# Minibinder design against a Lichenihabitans VapC toxin

## The starting design

The starting design is a 90-residue minibinder that uses its first and third helices to sit against a type II toxin-antitoxin system VapC family toxin from Lichenihabitans.

Target sequence: MKAVLIDTHALAWGLYASRRLSNVARTTIGEAENVFVSPASLYEMAHKVRLGKWPEMAPFLPNLIDELVEQGIEMVQLDAKICVLAGSMAWPHRDPFDRLLATTALSHAVPIVSADSIFDGIVSRIW

Starting binder: RLPLFEFGERLSKVLSEFMKWAKKKAKENGDKLPSIDEVAEEIKKRFKKYFSKAKFSEVSAKLVFSVMLYHLSLLKEKLERRARGEEEEE

Co-folded model of the target and the binder:
Amino acid sequence: MKAVLIDTHALAWGLYASRRLSNVARTTIGEAENVFVSPASLYEMAHKVRLGKWPEMAPFLPNLIDELVEQGIEMVQLDAKICVLAGSMAWPHRDPFDRLLATTALSHAVPIVSADSIFDGIVSRIW
Amino acid sequence: RLPLFEFGERLSKVLSEFMKWAKKKAKENGDKLPSIDEVAEEIKKRFKKYFSKAKFSEVSAKLVFSVMLYHLSLLKEKLERRARGEEEEE
């Protein structure tokens, strides 16, 4: 597998709950030449931590970006085109984070590593 | 250079063992946490045990320490509430 985008929850689970990753997800992430993460996922995590909805990620946030860089994970750009396409895409799913992730994966022509079947039919999904 | 999930697995083991140690020490000392020096030494010991075969940067160690200290602060808060009788109110 050349490159993959990991979704928000798969990224988080890789850090604190790796048993929730499927065997296929683990193999895919471990064998990929490039592992991508979107700034949208970082925003989602920080936002939910601030609201008290994701306490498990709280201790990771201060050092998360540096650790992801250390592991060779690439923070792909969330450019203006991706944002406009995500907001405009003909997909009834309303979650702005999922829409940004789907558009990012499509823009880079990579599958998404995600447990969420909502991506099926929009982006190639690995789980 | 560890894959994300292998880092998480090692971190989980460090956390599990560190928290078992911290809880045991607190019980031995009247629900008081160990000194800062004892905590730092124990975190270093557990980190070395589980991360010794990978090339680590100061970045990885910093993340591990941050996670351990965060969970220790949760334990401290719980013990302080118990001392005030708040944890024993159901």

On binder helix 1, Leu4 rests against the target's Leu11, Gly14 and Leu15, while Phe5 and Glu9 meet target Arg26, the latter through a salt bridge. On binder helix 3, Leu63, Ser66, Val67 and Tyr70 cover the region around target Pro59 and Phe60. The binder's Ser57 and Ser60 hydrogen-bond to target Glu70 and Glu67, respectively.

All structures and binding effects here are model predictions, and experiments might show otherwise.

## Round 1: Ser66Ala

Compared with the starting design, the binder carrying Ser66Ala shows a predicted gain in affinity. The serine on helix 3 hydrogen-bonds to the backbone of target Pro59, whereas alanine only grazes Pro59 and Asn63. That bond appears dispensable, and alanine's preference for helices may help. This variant becomes the current lead.

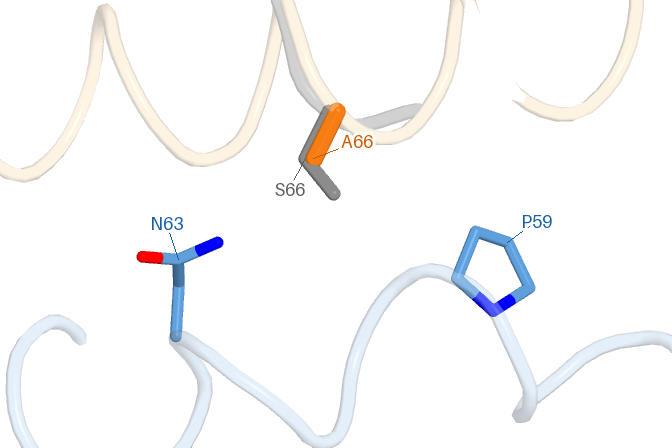
Ser66Ala beside target Pro59 and Asn63, with the old side chain gray, the new one orange and target residues blue. Each close-up shows one of several predicted models, with close polar atoms joined by dashes; the description keeps to bonds found in a majority of the models.

## Round 2: Val67Thr

Carrying Val67Thr, the binder is predicted to interact far more weakly than the current lead. Valine lies against target Pro59 and Phe60, and the variant has no reliable bound placement. Threonine is similar in shape but swaps a methyl for a hydroxyl, suggesting that this nonpolar patch tolerates polarity poorly. The edit is dropped.

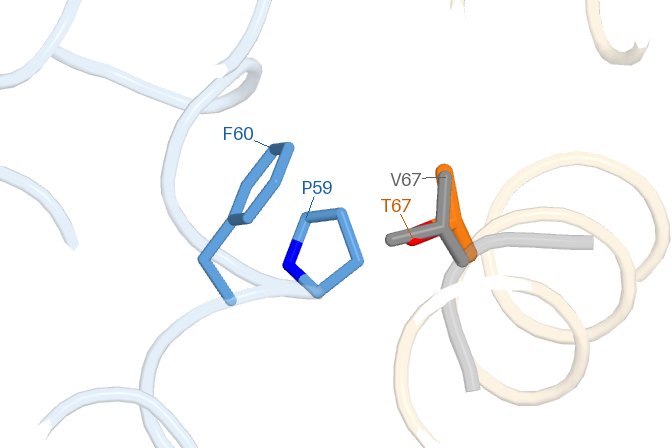
Val67Thr with target Pro59 and Phe60.

## Round 3: Leu4Asn and Tyr70Asn

Leu4Asn with Tyr70Asn is flagged for a large predicted affinity loss. In the current lead, Leu4 touches target Leu11, Gly14 and Leu15, and Tyr70 covers target Ala58 and Pro59. The variant cannot be placed with confidence. Small amides probably replace these nonpolar surfaces poorly, though either edit could be responsible. Neither is kept.

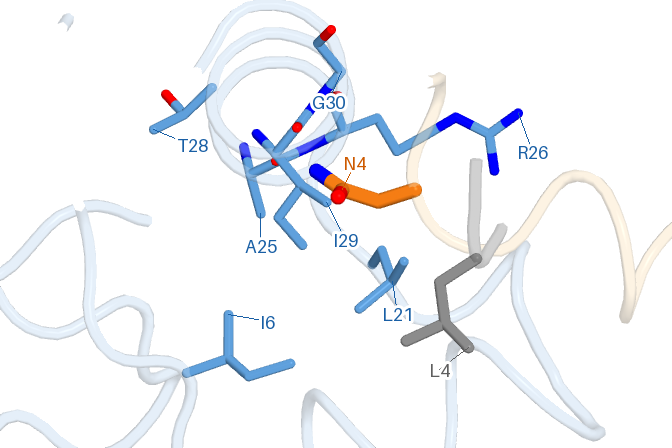
Leu4Asn, with the variant laid onto the earlier design's pose, near target Ile6, Leu21, Arg26 and Ile29.

## Round 4: Leu4Asp, Glu9Leu and Ser57Ala

Against the current lead, the binder carrying Leu4Asp, Glu9Leu and Ser57Ala shows a large computed loss of affinity. Its binding position is uncertain. Aspartate brings charge to a hydrophobic contact, leucine cannot form the salt bridge to target Arg26, and alanine lacks the hydroxyl that bonds to target Glu70. Each may contribute, and all are discarded.

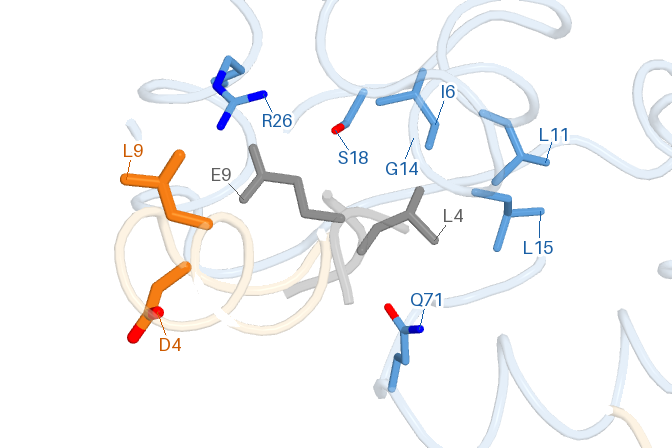
Leu4Asp and Glu9Leu, with the variant laid onto the earlier design's pose, near target Leu11, Leu15 and Arg26.

## Round 5: Phe5Gly and Tyr70Phe

With Phe5Gly and Tyr70Phe, the modelled interaction is weaker than the current lead's. Glycine removes the ring that leans on target Arg26, leaving only glancing contacts, and may loosen helix 1. Phe70 keeps target Pro59 but loses Ala58. A new backbone hydrogen bond from binder Glu9 to target Ser18 apparently does not compensate. The current lead stands.

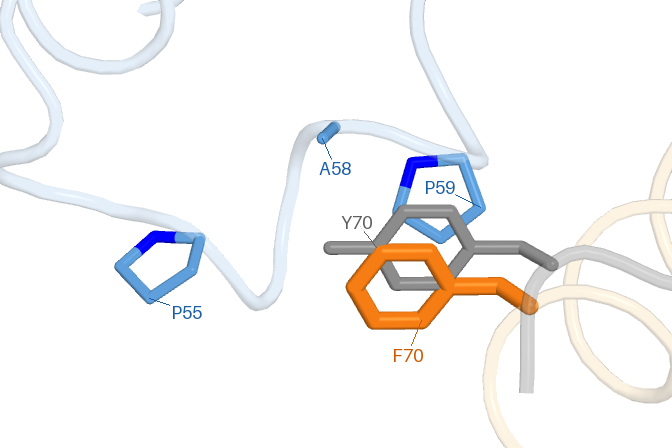
Tyr70Phe with target Pro55, Ala58 and Pro59.

## Round 6: Pro3Gln and Ser57His

The flag on Pro3Gln with Ser57His is a predicted drop in affinity. Both are loop positions. Where proline brushes target Gln71, glutamine bonds to the backbone of target Gly30. His57 touches target Glu70 without serine's hydrogen bond. The binder's Glu9 also loses its salt bridge to target Arg26, and these losses may outweigh the new contacts. Neither edit is retained.

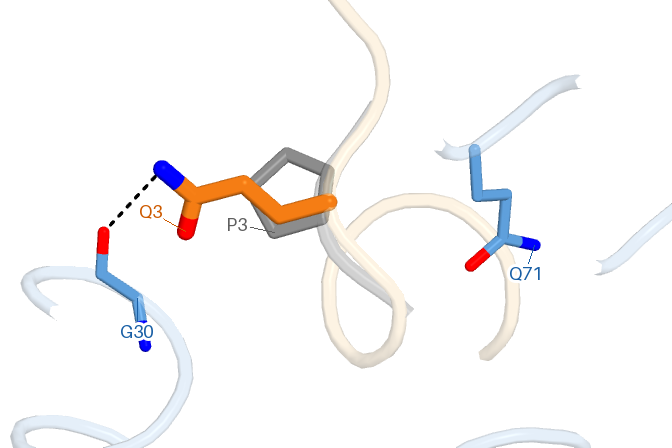
Pro3Gln with target Gly30 and Gln71.

## Round 7: Leu63His

Relative to the current lead, Leu63His brings a large predicted loss of affinity. The leucine on helix 3 fits against target Phe60, Asn63 and Glu67, while the histidine variant settles into no dependable pose. Despite the polar neighbours, the site seems to favor an aliphatic side chain over a flat, polar ring. The edit is rejected.

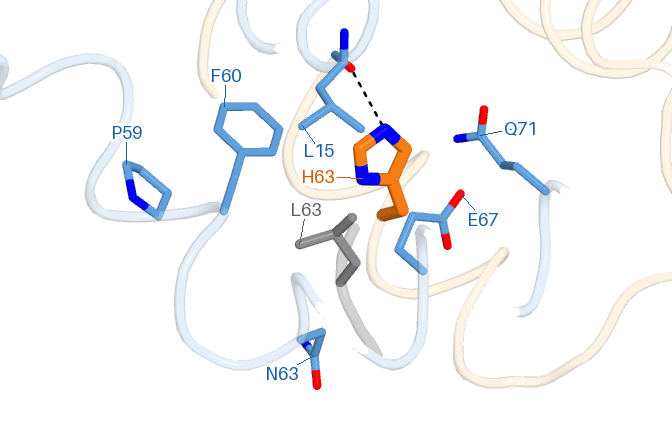
Leu63His among target residues including Phe60, Asn63 and Glu67.

## Round 8: Leu4Phe and Ser73Glu

Carrying Leu4Phe and Ser73Glu, the binder forms a stronger predicted interaction than the current lead. Phe4 keeps leucine's contacts with target Leu11, Gly14 and Leu15 and extends to Ile6, Ile29, Gln71 and Ile73. The binder's Phe5 also gains target Gly14, Leu21 and Ile29.

Binder position 73 has no lasting target contact before or after. Better filling of a hydrophobic pocket is thus the likelier explanation, although the edits are not tested apart. Both enter the current lead.

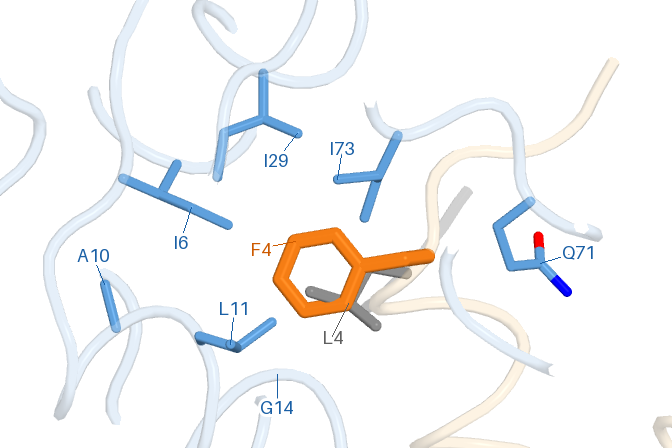
Leu4Phe among target Ile6, Leu11, Gly14, Ile29, Gln71 and Ile73.

## Round 9: Leu2Arg and Gly8Ala

Leu2Arg with Gly8Ala draws a flag for a large computed affinity loss. Leu2 only skims target Gln71, whereas arginine bonds to the target backbone at Ile29, Ala32, Gln71 and Gly72. Ala8 presses on target Leu15, which glycine hardly touches, and binder Phe4 loses target Ile6. The added methyl or the arginine's reach may unseat helix 1. The pair is set aside.

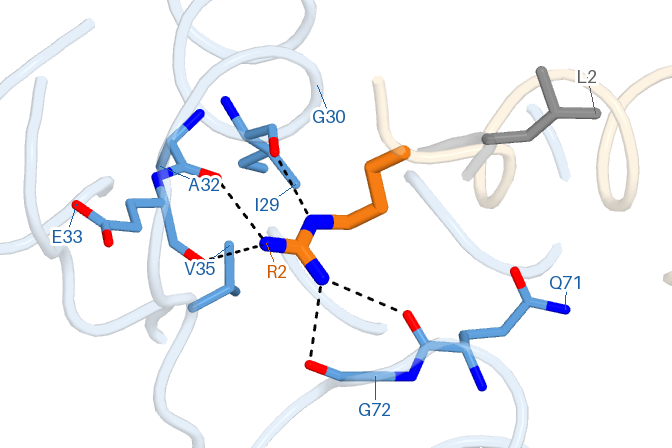
Leu2Arg near target Ile29, Ala32, Val35, Gln71 and Gly72.

## Round 10: Leu2Arg and Leu63Ile

Compared with the current lead, the binder carrying Leu2Arg and Leu63Ile gains predicted affinity. Arg2 now makes only light contact with the target. Ile63 keeps leucine's partners, target Phe60, Asn63 and Glu67, while binder Lys62 and Ala66 settle against target Asn63 and Pro59, respectively.

Helix 3 may sit more snugly, but neither edit is isolated. Arg2 is evidently tolerable, which turns suspicion toward Gly8Ala in round 9. Both edits are carried forward.

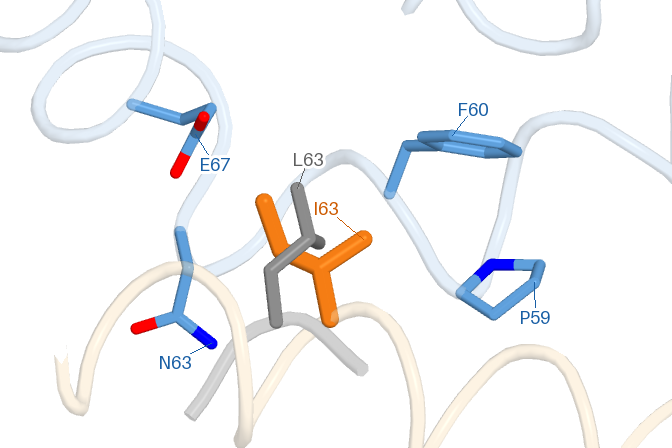
Leu63Ile with target Pro59, Phe60, Asn63 and Glu67.

## Round 11: Phe5Trp, Phe56Tyr and Ala66Leu

With Phe5Trp, Phe56Tyr and Ala66Leu, the computed interaction is stronger than the current lead's. Trp5 retains target Leu21 and Arg26 and adds Gly14 and Ile29. Its backbone bonds to target Ser18, and its side chain to the backbone of Arg26, something phenylalanine cannot do.

Leu66 extends alanine's contact with target Pro59 to Pro62, while loop position 56 remains peripheral. Binder Gly8 also gains a backbone-to-backbone hydrogen bond with target Gly14. Fuller coverage by both helices plausibly explains the gain, and all three edits join the current lead.

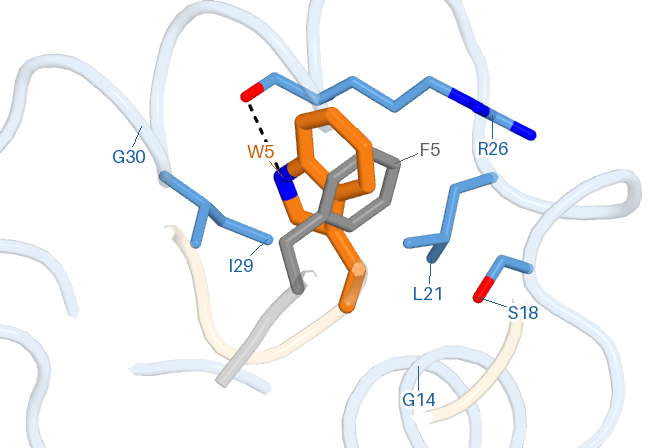
Phe5Trp with target Gly14, Ser18, Leu21, Arg26 and Ile29.

## Round 12: Phe4Arg

Phe4Arg is flagged for a predicted loss of affinity. Arginine gives up target Ile6, Leu11 and Ile73 and instead bonds to the target backbone at Ile29, Ala32, Glu33 and Gly72. Binder Trp5 loses target Ser18 and Leu21. The new polar contacts seem a poor exchange for a filled pocket, and Phe4 stays.

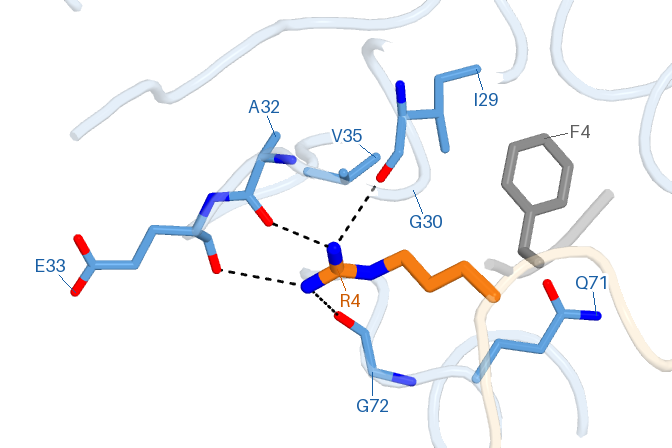
Phe4Arg near target Ile29, Ala32, Glu33, Val35 and Gly72.

## Round 13: Arg1Asn and Phe4Thr

Against the current lead, the binder carrying Arg1Asn and Phe4Thr shows a steep fall in modelled affinity. Binder position 1 has no persistent target contact either way. Thr4 leaves phenylalanine's pocket and merely brushes target Gly30, and binder Trp5 again loses target Ser18 and Leu21. The vacated pocket is the probable cause. Both edits are dropped.

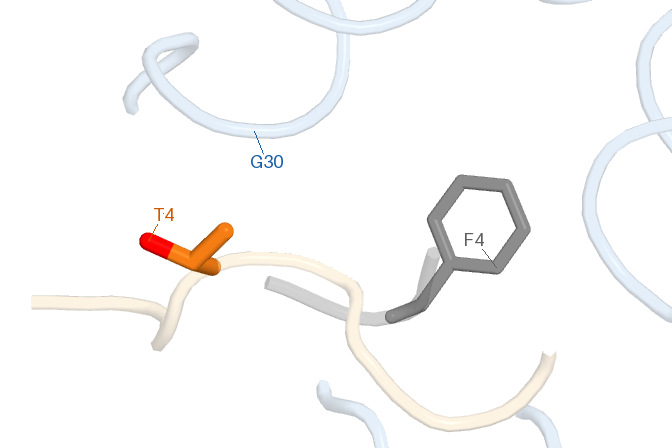
Phe4Thr near target Gly30, with the old binder laid onto the new pose.

## Round 14: Trp5Tyr

Carrying Trp5Tyr, the binder is expected to bind more weakly than the current lead. Tyrosine touches target Ala17, Leu21 and Arg26 but lacks tryptophan's hydrogen bonds and its contacts with Gly14 and Ile29. Backbone bonds from binder Gly8 and Glu9 also disappear. The larger indole appears to seat helix 1 better, and Trp5 remains.

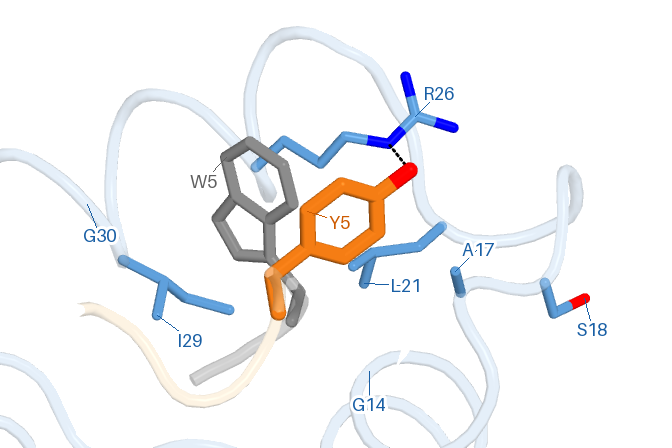
Trp5Tyr with target Gly14, Ala17, Ser18, Leu21, Arg26 and Ile29.

## Round 15: Arg2Gln and Phe4Met

The flag on Arg2Gln with Phe4Met is a large predicted affinity loss. Gln2 lies against target Val35, whereas arginine only grazes Gln71. Met4 still reaches target Ile6, Leu11, Ile29 and Ile73 but loses Gly14 and Gln71, and binder Trp5 loses its hydrogen bonds. A flexible chain may brace this region less well than a ring, though Gln2 could contribute. Neither is adopted.

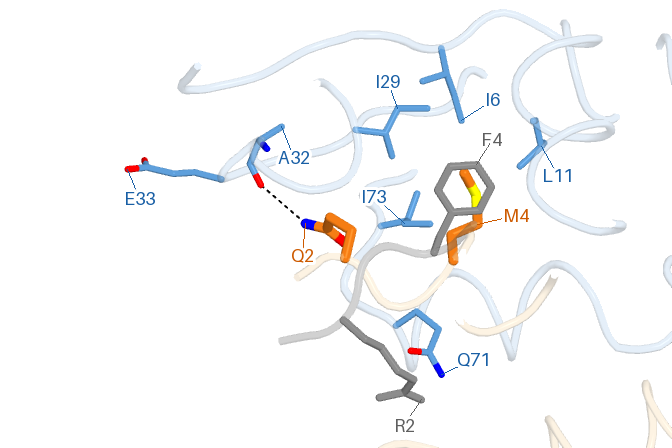
Phe4Met and Arg2Gln near target Ile6, Leu11, Ile29, Ala32, Gln71 and Ile73.

## Round 16: Arg2Ser, Glu9Asn and Val59Tyr

Relative to the current lead, Arg2Ser, Glu9Asn and Val59Tyr together bring a large computed loss of affinity. No trustworthy bound arrangement emerges. Arg2 has little contact to lose, but Asn9 lacks the charge that pairs with target Arg26, and tyrosine may crowd the site where valine meets target Asp66, Glu67 and Glu70. The causes cannot be separated, and the current lead is unchanged.

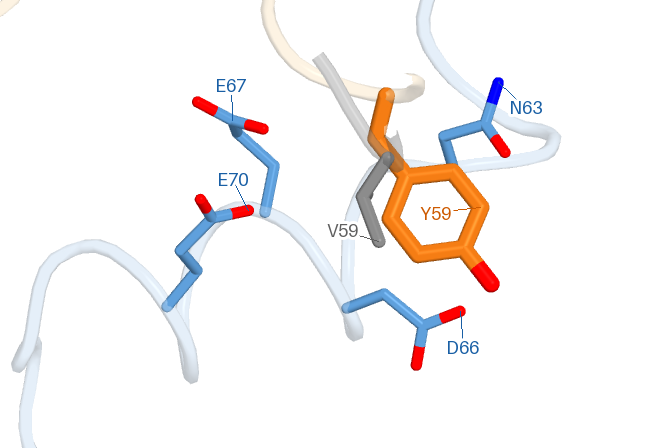
Val59Tyr with target Asn63, Asp66, Glu67 and Glu70.

## Round 17: Arg1Ser, Tyr56His and Val67Ile

With Arg1Ser, Tyr56His and Val67Ile, the predicted interaction is far weaker than the current lead's. Binder position 1 stays uninvolved, His56 loses tyrosine's faint contact with target Glu67 and Gln71, and Ile67 keeps valine's partners, target Pro59 and Phe60. Farther away, binder Phe4 loses target Ile6, and binder Trp5 its bond to target Ser18. The local contacts do not explain so large a loss. None of the edits is kept.

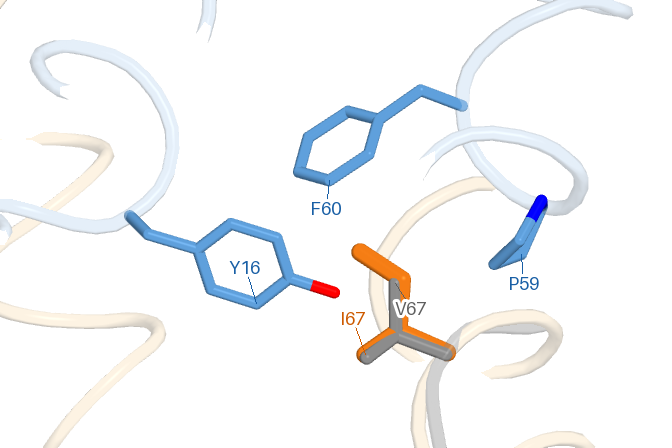
Val67Ile with target Tyr16, Pro59 and Phe60.

## The final design

The best design is the one from round 11, carrying Leu2Arg, Leu4Phe, Phe5Trp, Phe56Tyr, Leu63Ile, Ser66Leu and Ser73Glu. It is predicted to bind far better than the start, and its interface is modelled with confidence.

Final binder: RRPFWEFGERLSKVLSEFMKWAKKKAKENGDKLPSIDEVAEEIKKRFKKYFSKAKYSEVSAKIVFLVMLYHLELLKEKLERRARGEEEEE

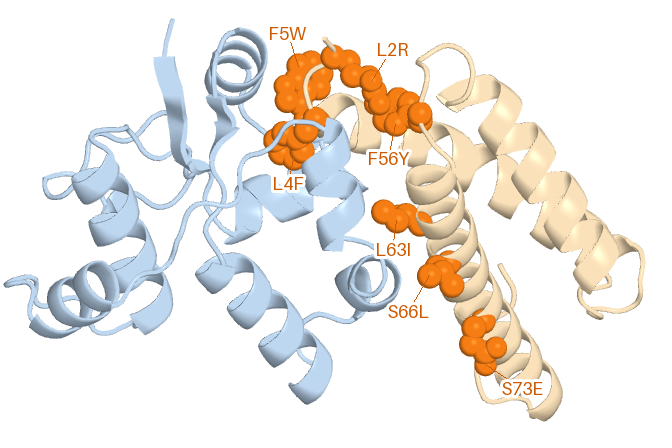
The final complex, with the target pale blue, the binder pale orange and side chains that differ from the start as orange spheres.

## What this target wants from a binder

On helix 1, the predictions favor adjacent aromatics: Phe4 in the pocket formed by target Ile6, Leu11, Ile29 and Ile73, and Trp5 across target Gly14, Leu21, Arg26 and Ile29. With less direct evidence, they support binder Gly8 close to target Gly14 and an acid at binder position 9 facing target Arg26.

On helix 3, they favor aliphatic side chains around target Pro59, Phe60 and Pro62, supplied by binder Ile63, Leu66 and Val67, with Tyr70 alongside. The binder's Ser57, Val59 and Ser60 meet the acidic stretch at target Asp66, Glu67 and Glu70, though none is tested alone.

The predictions argue against polar residues at binder positions 4, 63 and 67, and against shrinking either aromatic on helix 1. They also disfavor trading hydrophobic fit for extra hydrogen bonds: long polar side chains near the binder's N-terminus readily find the target backbone, yet every variant where they bond to it fares worse.